Engineer: The target is a nuclear transport factor 2 family protein from Mesorhizobium sp.

Target sequence: MEAQVRKLFERYEQQLAGDADMDEVASAYACAFIAASPAGVMVGKNDDQLRQVMEQGYAHYRAIGMKEMRIRAVRVSPIDEHHCVAHVAWTSSYARKDRPDVTIDFDVHYLVQKLGGEPKIFGWVSGDEQEVLRKHGVV

Starting binder sequence: FGDIMLKFLKANEIAQVAKDYLKKGKLDSAIRYIESLGLRAETLEITRDFIKIMAKNDPDDPALQRLGAKLVRWLNRKIREAERREQ

In silico complex, binder last:
Amino acid sequence: MEAQVRKLFERYEQQLAGDADMDEVASAYACAFIAASPAGVMVGKNDDQLRQVMEQGYAHYRAIGMKEMRIRAVRVSPIDEHHCVAHVAWTSSYARKDRPDVTIDFDVHYLVQKLGGEPKIFGWVSGDEQEVLRKHGVV
Amino acid sequence: FGDIMLKFLKANEIAQVAKDYLKKGKLDSAIRYIESLGLRAETLEITRDFIKIMAKNDPDDPALQRLGAKLVRWLNRKIREAERREQ
């Protein structure tokens, strides 16, 4: 399972590079998910509404200056035969007006299920990303 | 995607609830709903933008067109108020 989960996130990283295609990005997700951060808890479905939300969210990252988003490390914590937590260390770079580019490290912890097919994300937990961006002068 | 995407999910749900009120002609109900949530400026801005998208996607609903524009103007004022508090 771990090797296949690592491949999932390698593909996910590639899908988020350049001109991201949200249909391809959404293929990493299960049919439903739970997301949590200091902003709260949300449930969602992997449907056309999600595609629109993802498009607007990605456009927002670009608007505040995001140039690149890459994975530094993946650590896999097994739960059982079919489930794990993938602790993903993201590194992203942002252009800032009249200032040097800045690199931001930000972890996301993904709940991953693999039954008989490809592994899928069915949830995530993260910290206060907005605060990290604020501290580095991105926002 | 992480915390910021979660905020977009939240703002989209808020905008859907507000839209449902507007389609019923209930602008004051939409306003009270959004006010009750105590949203930060960033989330208000995202919500406003989703309301604009939803109105564009439903051009044949005259209540949504008229009241959506009013709600967007109200949201613009609330965004500026929230930004001042957060300075």
């Amino acid at each position: 399972m771990e090797a296949q989960v690592r491949k999932l996130f390698e593909r996910y990283e590639q899908q988020l590079a350049g001109d991201a295609d949200m249909d391809e990005v959404a293929s990493a997700y299960a049919c439903a998910f739970i997301a949590a951060s200091p902003a709260g808890v949300m449930v969602g479905k992997n449907d056309d509404q999600l595609r629109q939300v993802m498009e607007q969210g990605y456009a927002h990252y670009r608007a505040i200056g995001m140039k690149e988003m890459r994975i530094r490390a993946v650590r896999v914590s097994p739960i059982d035969e079919h489930h794990c937590v993938a602790h993903v260390a993201w590194t992203s770079s942002y252009a800032r007006k009249d200032r040097p580019d800045v690199t931001i490290d930000f972890d996301v912890h993904y709940l991953v299920q693999k039954l008989g097919g490809e592994p899928k994300i069915f949830g995530w937990v993260s910290g206060d990303e907005q605060e990290v961006l604020r501290k580095h002068g991105v926002v | 995607f992480g915390d910021i995407m979660l905020k977009f999910l939240k703002a989209n749900e808020i905008a859907q609830v507000a839209k449902d009120y507007l389609k019923k002609g209930k602008l004051d109900s939409a306003i009270r709903y959004i006010e009750s949530l105590g949203l930060r400026a960033e989330t208000l801005e995202i919500t406003r933008d989703f309301i604009k998208i939803m109105a564009k996607n439903d051009p044949d609903d005259p209540a949504l067109q008229r009241l959506g524009a009013k709600l967007v103007r109200w949201l613009n004022r609330k965004i500026r108020e929230a930004e001042r508090r957060e300075q």

Analyst: Every structure here, and every gain, loss or tie, is computed rather than measured.

Engineer: What does arginine in place of the binder's Leu6 do?

Analyst: It makes a better predicted binder and becomes the reference. Leu6, in the first helix, lies against the target's Ala35, Ala36, Ala39, Gly40 and Met42. Arginine keeps all that and adds a hydrogen bond to the target's Ser37. Its long stem probably stands in for leucine while its polar tip reaches a new partner.

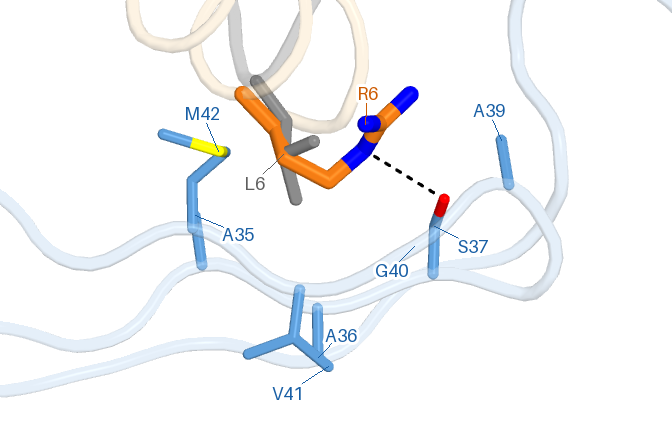
Arginine in place of Leu6 near the target's Ala35, Ser37 and Met42, with the old side chain gray, the new one orange and target residues blue. Only one of the repeated predictions is pictured each time, with dashes for its possible hydrogen bonds; the text follows the consensus of the predictions, so the two can differ.

Engineer: And methionine in place of Phe8, in the same helix?

Analyst: That is a poorer predicted binder, so Phe8 stays. Both side chains rest on the target's Gln56, Gly57 and His60, which leaves the drop largely unexplained. A flexible chain may cover that surface less well than a flat ring.

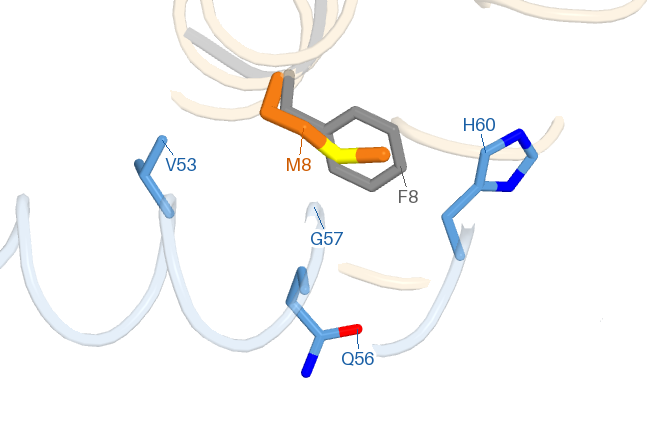
Methionine in place of Phe8, with the target's Gln56, Gly57 and His60.

Engineer: What about alanine in place of the binder's Leu9?

Analyst: The variant is a far poorer predicted binder and is dropped. Leu9 packs against the target's Val53, whereas the variant has no reliable modelled placement to inspect. Plausibly, a lone methyl group leaves this hydrophobic spot underfilled.

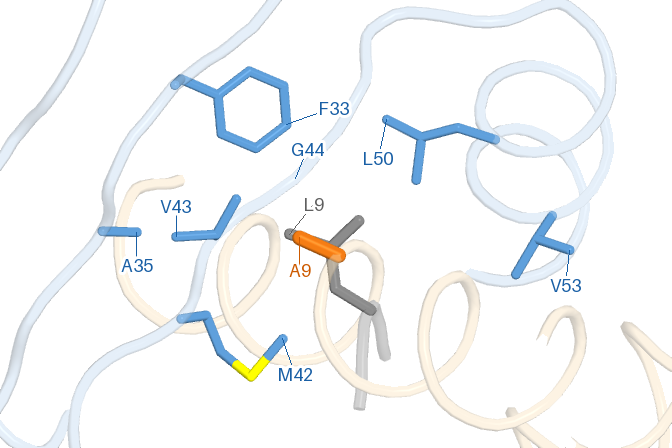
Alanine in place of Leu9, with the target's Phe33, Met42 and Val53.

Engineer: Suppose the first helix takes valine in place of Ile4, alanine in place of Met5 and phenylalanine in place of Arg6.

Analyst: Together they give a much poorer predicted binder, and none is kept. Val4 loses isoleucine's contacts with the target's His60 and Glu129. Met5 reaches the target's Tyr29, Phe33, Met54 and Trp124, but alanine touches only Trp124. Phe6 still packs, yet cannot hydrogen-bond to the target's Ser37. Any of these losses could contribute.

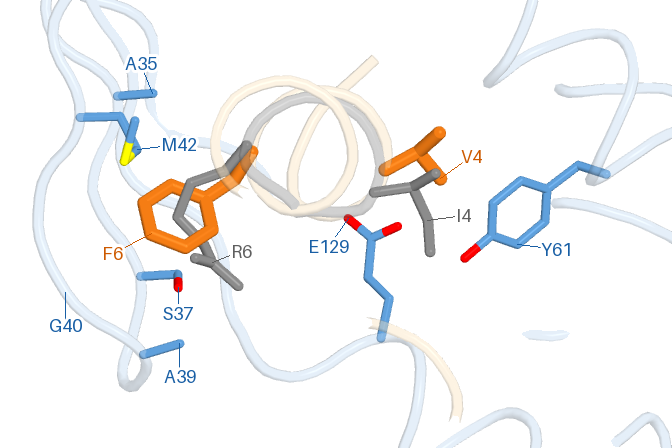
Phenylalanine in place of Arg6 and valine in place of Ile4, with the target's Ser37, Met42, Tyr61 and Glu129.

Engineer: How about leucine in place of Phe1, at the binder's tip, with glycine in place of Lys10?

Analyst: This pair is a poorer predicted binder, so the reference stands. Leu1 holds on to the target's Tyr12, Leu16 and Tyr61 but loses the ring's other partners, including Met54 and Tyr58. Gly10 only grazes the target's Met42, which lysine leans on. Glycine can also loosen a helix, so either mutation may be responsible.

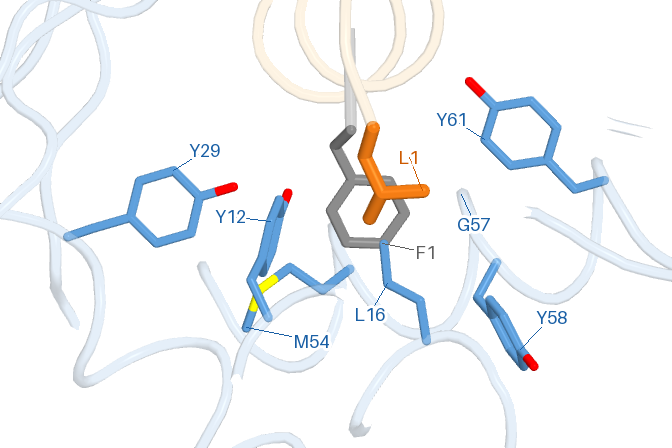
Leucine in place of Phe1, with the target's Tyr12, Leu16, Met54, Tyr58 and Tyr61.

Engineer: Next is asparagine in place of the binder's Gln16, with leucine in place of its Glu42.

Analyst: The result is a better predicted binder, and both mutations enter the reference. Gln16 simply rests against the target's Gln49, while the shorter asparagine hydrogen-bonds to it. In the binder's third helix, Glu42 has no consistent partner in the reference, but leucine settles against the target's His60. The new polar bond, the nonpolar cover for that ring, or both could explain the gain.

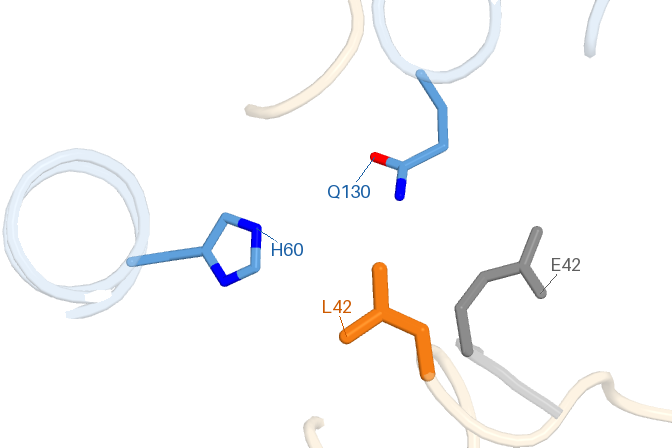
Leucine in place of Glu42, with the target's His60 and Gln130.

Engineer: What happens with phenylalanine in place of Ile46, also in the third helix?

Analyst: We get a far poorer predicted binder and set it aside. Ile46 has no lasting contact with the target, and the ring does reach the target's His60. However, the binder's Asp3 and Ile4 lose their backbone hydrogen bonds to the target's Glu129. The added bulk may push the first helix out of position.

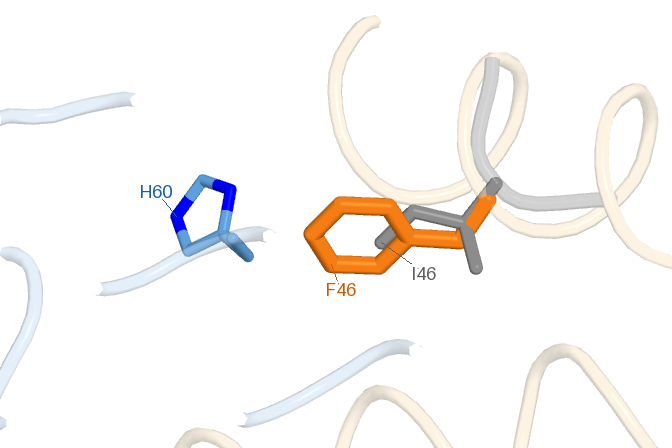
Phenylalanine in place of Ile46, with the target's His60.

Engineer: And phenylalanine in place of Ile46 together with asparagine in place of the binder's Asp49?

Analyst: Compared with the reference it is a poorer predicted binder, and it is not retained. Phe46 again meets the target's His60. Asn49 just brushes the target's Gln56, where aspartate has no regular contact. The drop is smaller than with Phe46 alone, suggesting that the neutral amide helps in this setting.

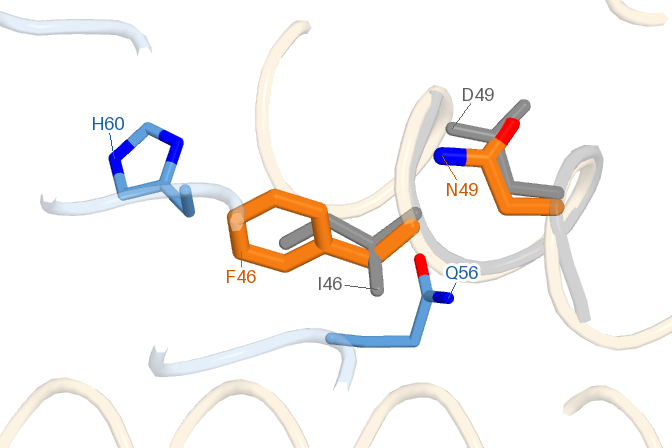
Phenylalanine in place of Ile46 and asparagine in place of Asp49, with the target's Gln56 and His60.

Engineer: What about alanine in place of the binder's Phe1, plus methionine in place of Ile4?

Analyst: It is about as good a predicted binder as the reference, which stays. Ala1 gives up the ring's packing, touches the target's Trp90, and switches its backbone hydrogen bonds from the target's Tyr12 and Tyr110 to Tyr61 and Glu129. Met4 keeps isoleucine's contacts with the target's His60 and Tyr61 and its backbone bond to Glu129. The tip seems to have another way to sit, at least alongside Met4.

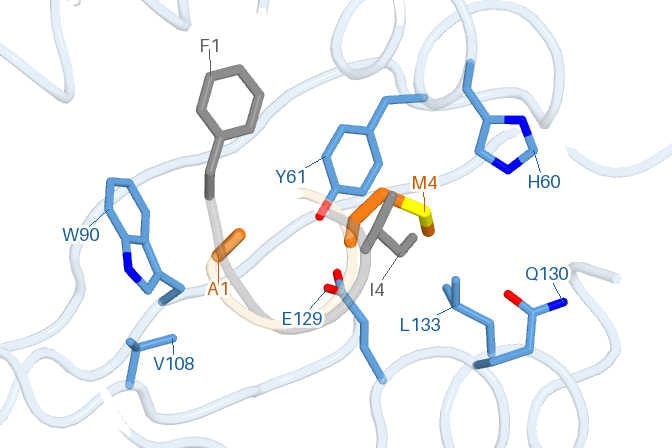
Alanine in place of Phe1 and methionine in place of Ile4, with the target's His60, Tyr61, Trp90 and Glu129.

Engineer: Now the binder takes phenylalanine in place of Ile46, leucine in place of Phe50 and phenylalanine in place of Leu67.

Analyst: That combination is a much poorer predicted binder and is discarded. Phe46 reaches the target's His60, but Leu50 loses the ring's contacts with the target's Gln52, Val53 and Gln56. Position 67, in the fourth helix, has no stable target contact either way. Since Phe46 alone already causes a large drop, the other two are hard to judge.

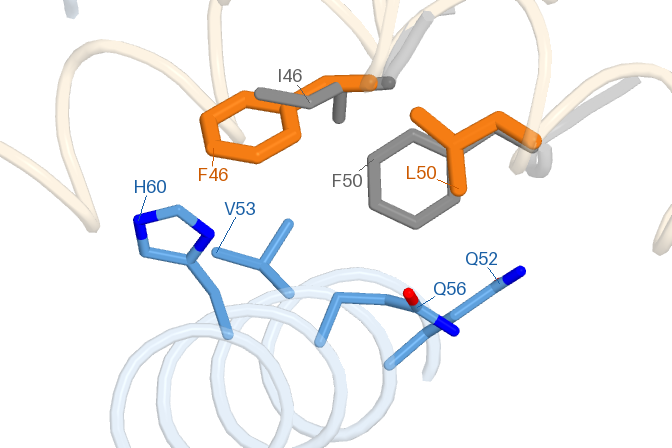
Leucine in place of Phe50 and phenylalanine in place of Ile46, with the target's Gln52, Val53, Gln56 and His60.

Engineer: How does the binder fare with phenylalanine in place of Leu9 and aspartate in place of Phe50?

Analyst: It is a far poorer predicted binder, so neither is adopted. Phe9 keeps leucine's contacts with the target's Phe33 and Val53 and spreads to Met42, Gly44, Gln49 and Leu50. Asp50 trades the ring's packing for a hydrogen bond to the target's Gln56. The binder's Asp3 and Ile4 also lose their backbone bonds to the target's Glu129. Crowding at 9 or lost cover at 50 may outweigh the extra contacts.

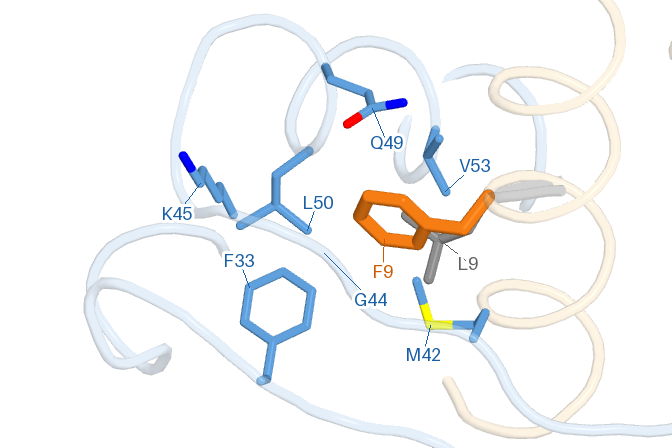
Phenylalanine in place of Leu9, with the target's Phe33, Met42, Gln49, Leu50 and Val53.

Engineer: And tyrosine in place of the binder's Arg6, with glutamate in place of its Leu42?

Analyst: A much poorer predicted binder results, and the reference is unchanged. Tyr6 bonds to the backbone of the target's Ala39 instead of to Ser37. Glu42 leaves the target's His60 and hydrogen-bonds to Gln130. The binder's Asp3 and Ile4 again lose their backbone bonds to the target's Glu129. The new hydrogen bonds apparently cannot make up for what is lost, though the mutations' shares are unclear.

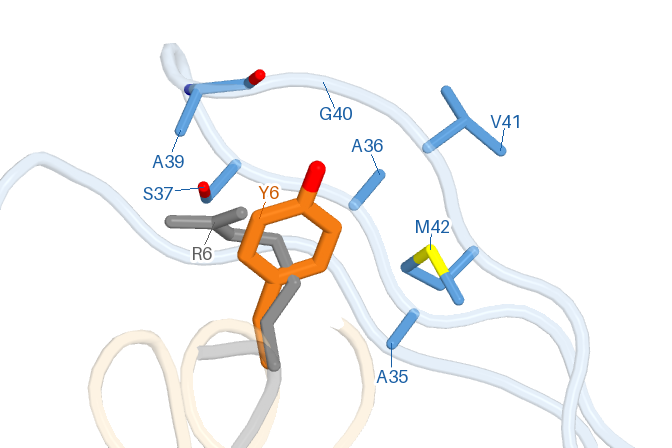
Tyrosine in place of Arg6, with the target's Ser37, Ala39 and Met42.

Engineer: What does leucine in place of the binder's Phe50 do alone?

Analyst: Even alone it yields a far poorer predicted binder, so Phe50 remains. The ring spans Gln52, Val53 and Gln56 on a target helix, while leucine scarcely reaches Gln56. The binder's Leu9 also slips off the target's Val53. Hydrophobicity is apparently not enough here without the ring's reach and breadth.

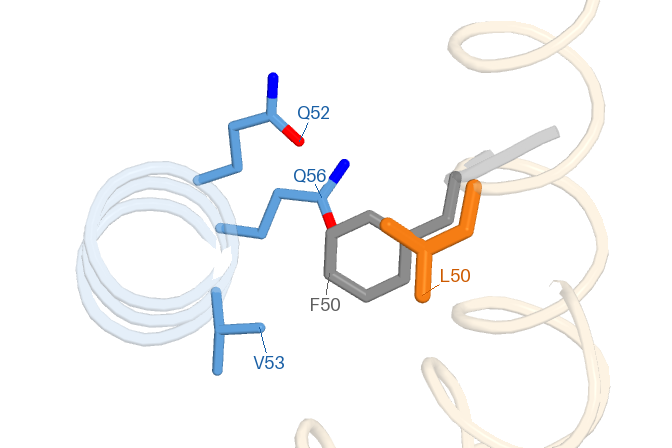
Leucine in place of Phe50, with the target's Gln52, Val53 and Gln56.

Engineer: Consider a binder with alanine in place of Phe8, phenylalanine in place of Ile46 and asparagine in place of Asp49.

Analyst: This is a better predicted binder, and the reference takes all three. Ala8 touches the target's Val53, vacating Phe8's spot on Gln56, Gly57 and His60. Where Ile46 and Asp49 have no firm partners, Phe46 now packs against the target's Gln56 and His60, and Asn49 hydrogen-bonds to Gln56. The same pair is unfavorable with Phe8 present, so alanine makes the difference in this combination. The two rings probably compete for one patch.

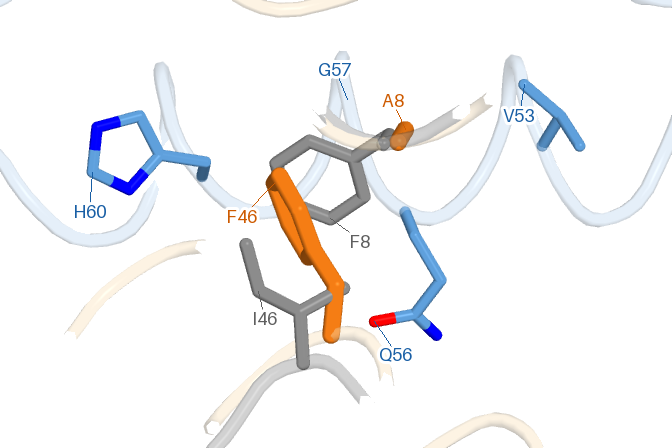
Alanine in place of Phe8 and phenylalanine in place of Ile46, with the target's Val53, Gln56, Gly57 and His60.

Engineer: What about serine in place of the binder's Gly2, threonine in place of Met5 and arginine in place of Phe46?

Analyst: They make a far poorer predicted binder and are left out. In the reference, Gly2's backbone bonds to the target's Trp124, Met5 nestles among its Tyr29, Phe33, Met54 and Trp124, and Phe46 covers its Gln56 and His60. The variant cannot be placed with confidence, so any cause is a guess. Serine may crowd a tight spot, or the polar replacements may suit those packing sites badly.

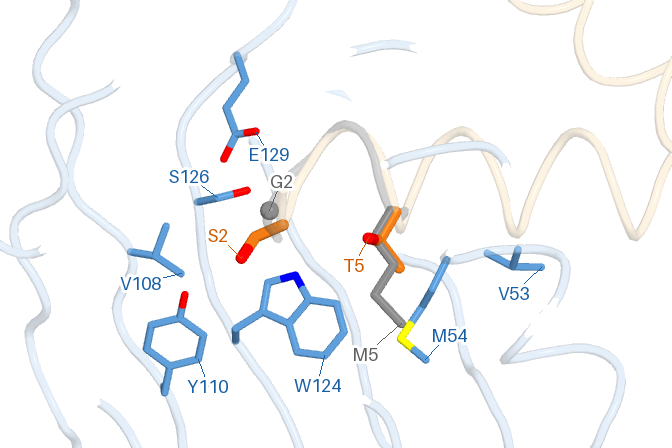
Serine in place of Gly2 and threonine in place of Met5, with the target's Met54, Tyr110 and Trp124.

Engineer: And tryptophan in place of the binder's Phe1, lysine in place of Leu9 and isoleucine in place of Leu42?

Analyst: That variant is a much poorer predicted binder, and the reference holds. Trp1 keeps phenylalanine's packing and adds the target's Met69, but loses the backbone bond to Tyr110. Lys9 swaps the target's Phe33 for Met42, bringing a charge into hydrophobic surroundings. Ile42 retains the target's His60 but not Gln130. Lysine is a plausible cause, though it is not tested alone.

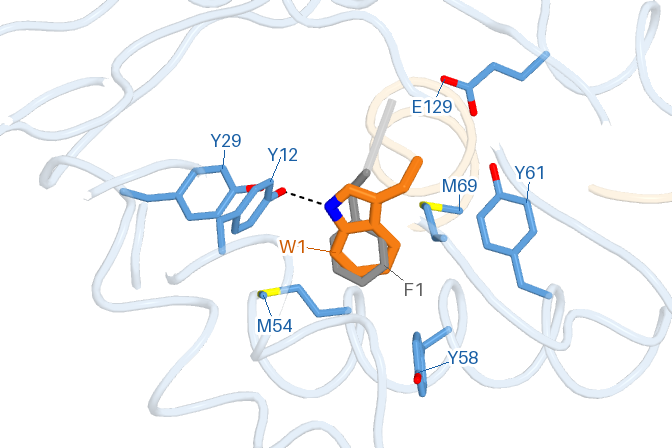
Tryptophan in place of Phe1, with the target's Tyr12, Met54, Tyr58, Tyr61 and Met69.

Engineer: Which design is best overall?

Analyst: The one carrying Arg6, Ala8, Asn16, Leu42, Phe46 and Asn49. It is a far better predicted binder than the starting design, with a confidently modelled interface.

Final binder sequence: FGDIMRKALKANEIANVAKDYLKKGKLDSAIRYIESLGLRALTLEFTRNFIKIMAKNDPDDPALQRLGAKLVRWLNRKIREAERREQ

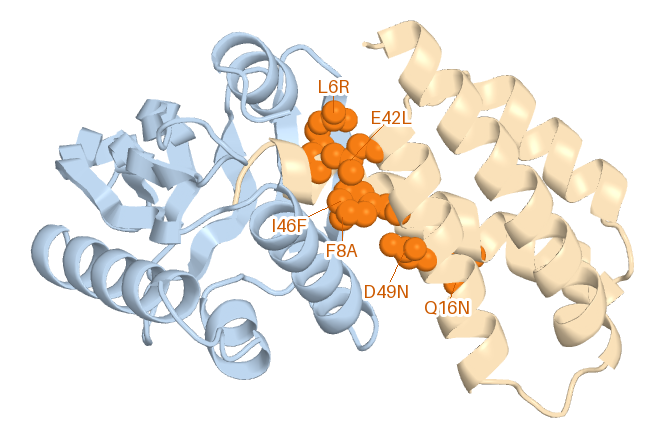
The final complex, with the target pale blue, the binder pale orange and side chains that differ from the start as orange spheres.

Engineer: So what does this target want from a binder?

Analyst: The predictions favor a tip and first helix anchored by backbone hydrogen bonds to the target's Trp124 and Glu129. Binder positions 4, 5 and 9 supply hydrophobic packing, with methionine at 5 and leucine at 9. Arginine at 6 combines packing with a bond to the target's Ser37. Phenylalanine suits position 1, although alanine does about as well when paired with Met4.

From the third helix, they favor Phe50 across the target's Gln52, Val53 and Gln56, and Leu42 and Phe46 near its His60, provided binder position 8 is small. Asparagines at binder positions 16 and 49 offer hydrogen bonds to the target's Gln49 and Gln56, though each comes with other mutations.

They argue against shrinking Leu9 or Phe50, and against rings at both 8 and 46. Less certainly, they disfavor polar replacements at the hydrophobic sites and extra contacts that come at the cost of the backbone bonds to the target's Glu129.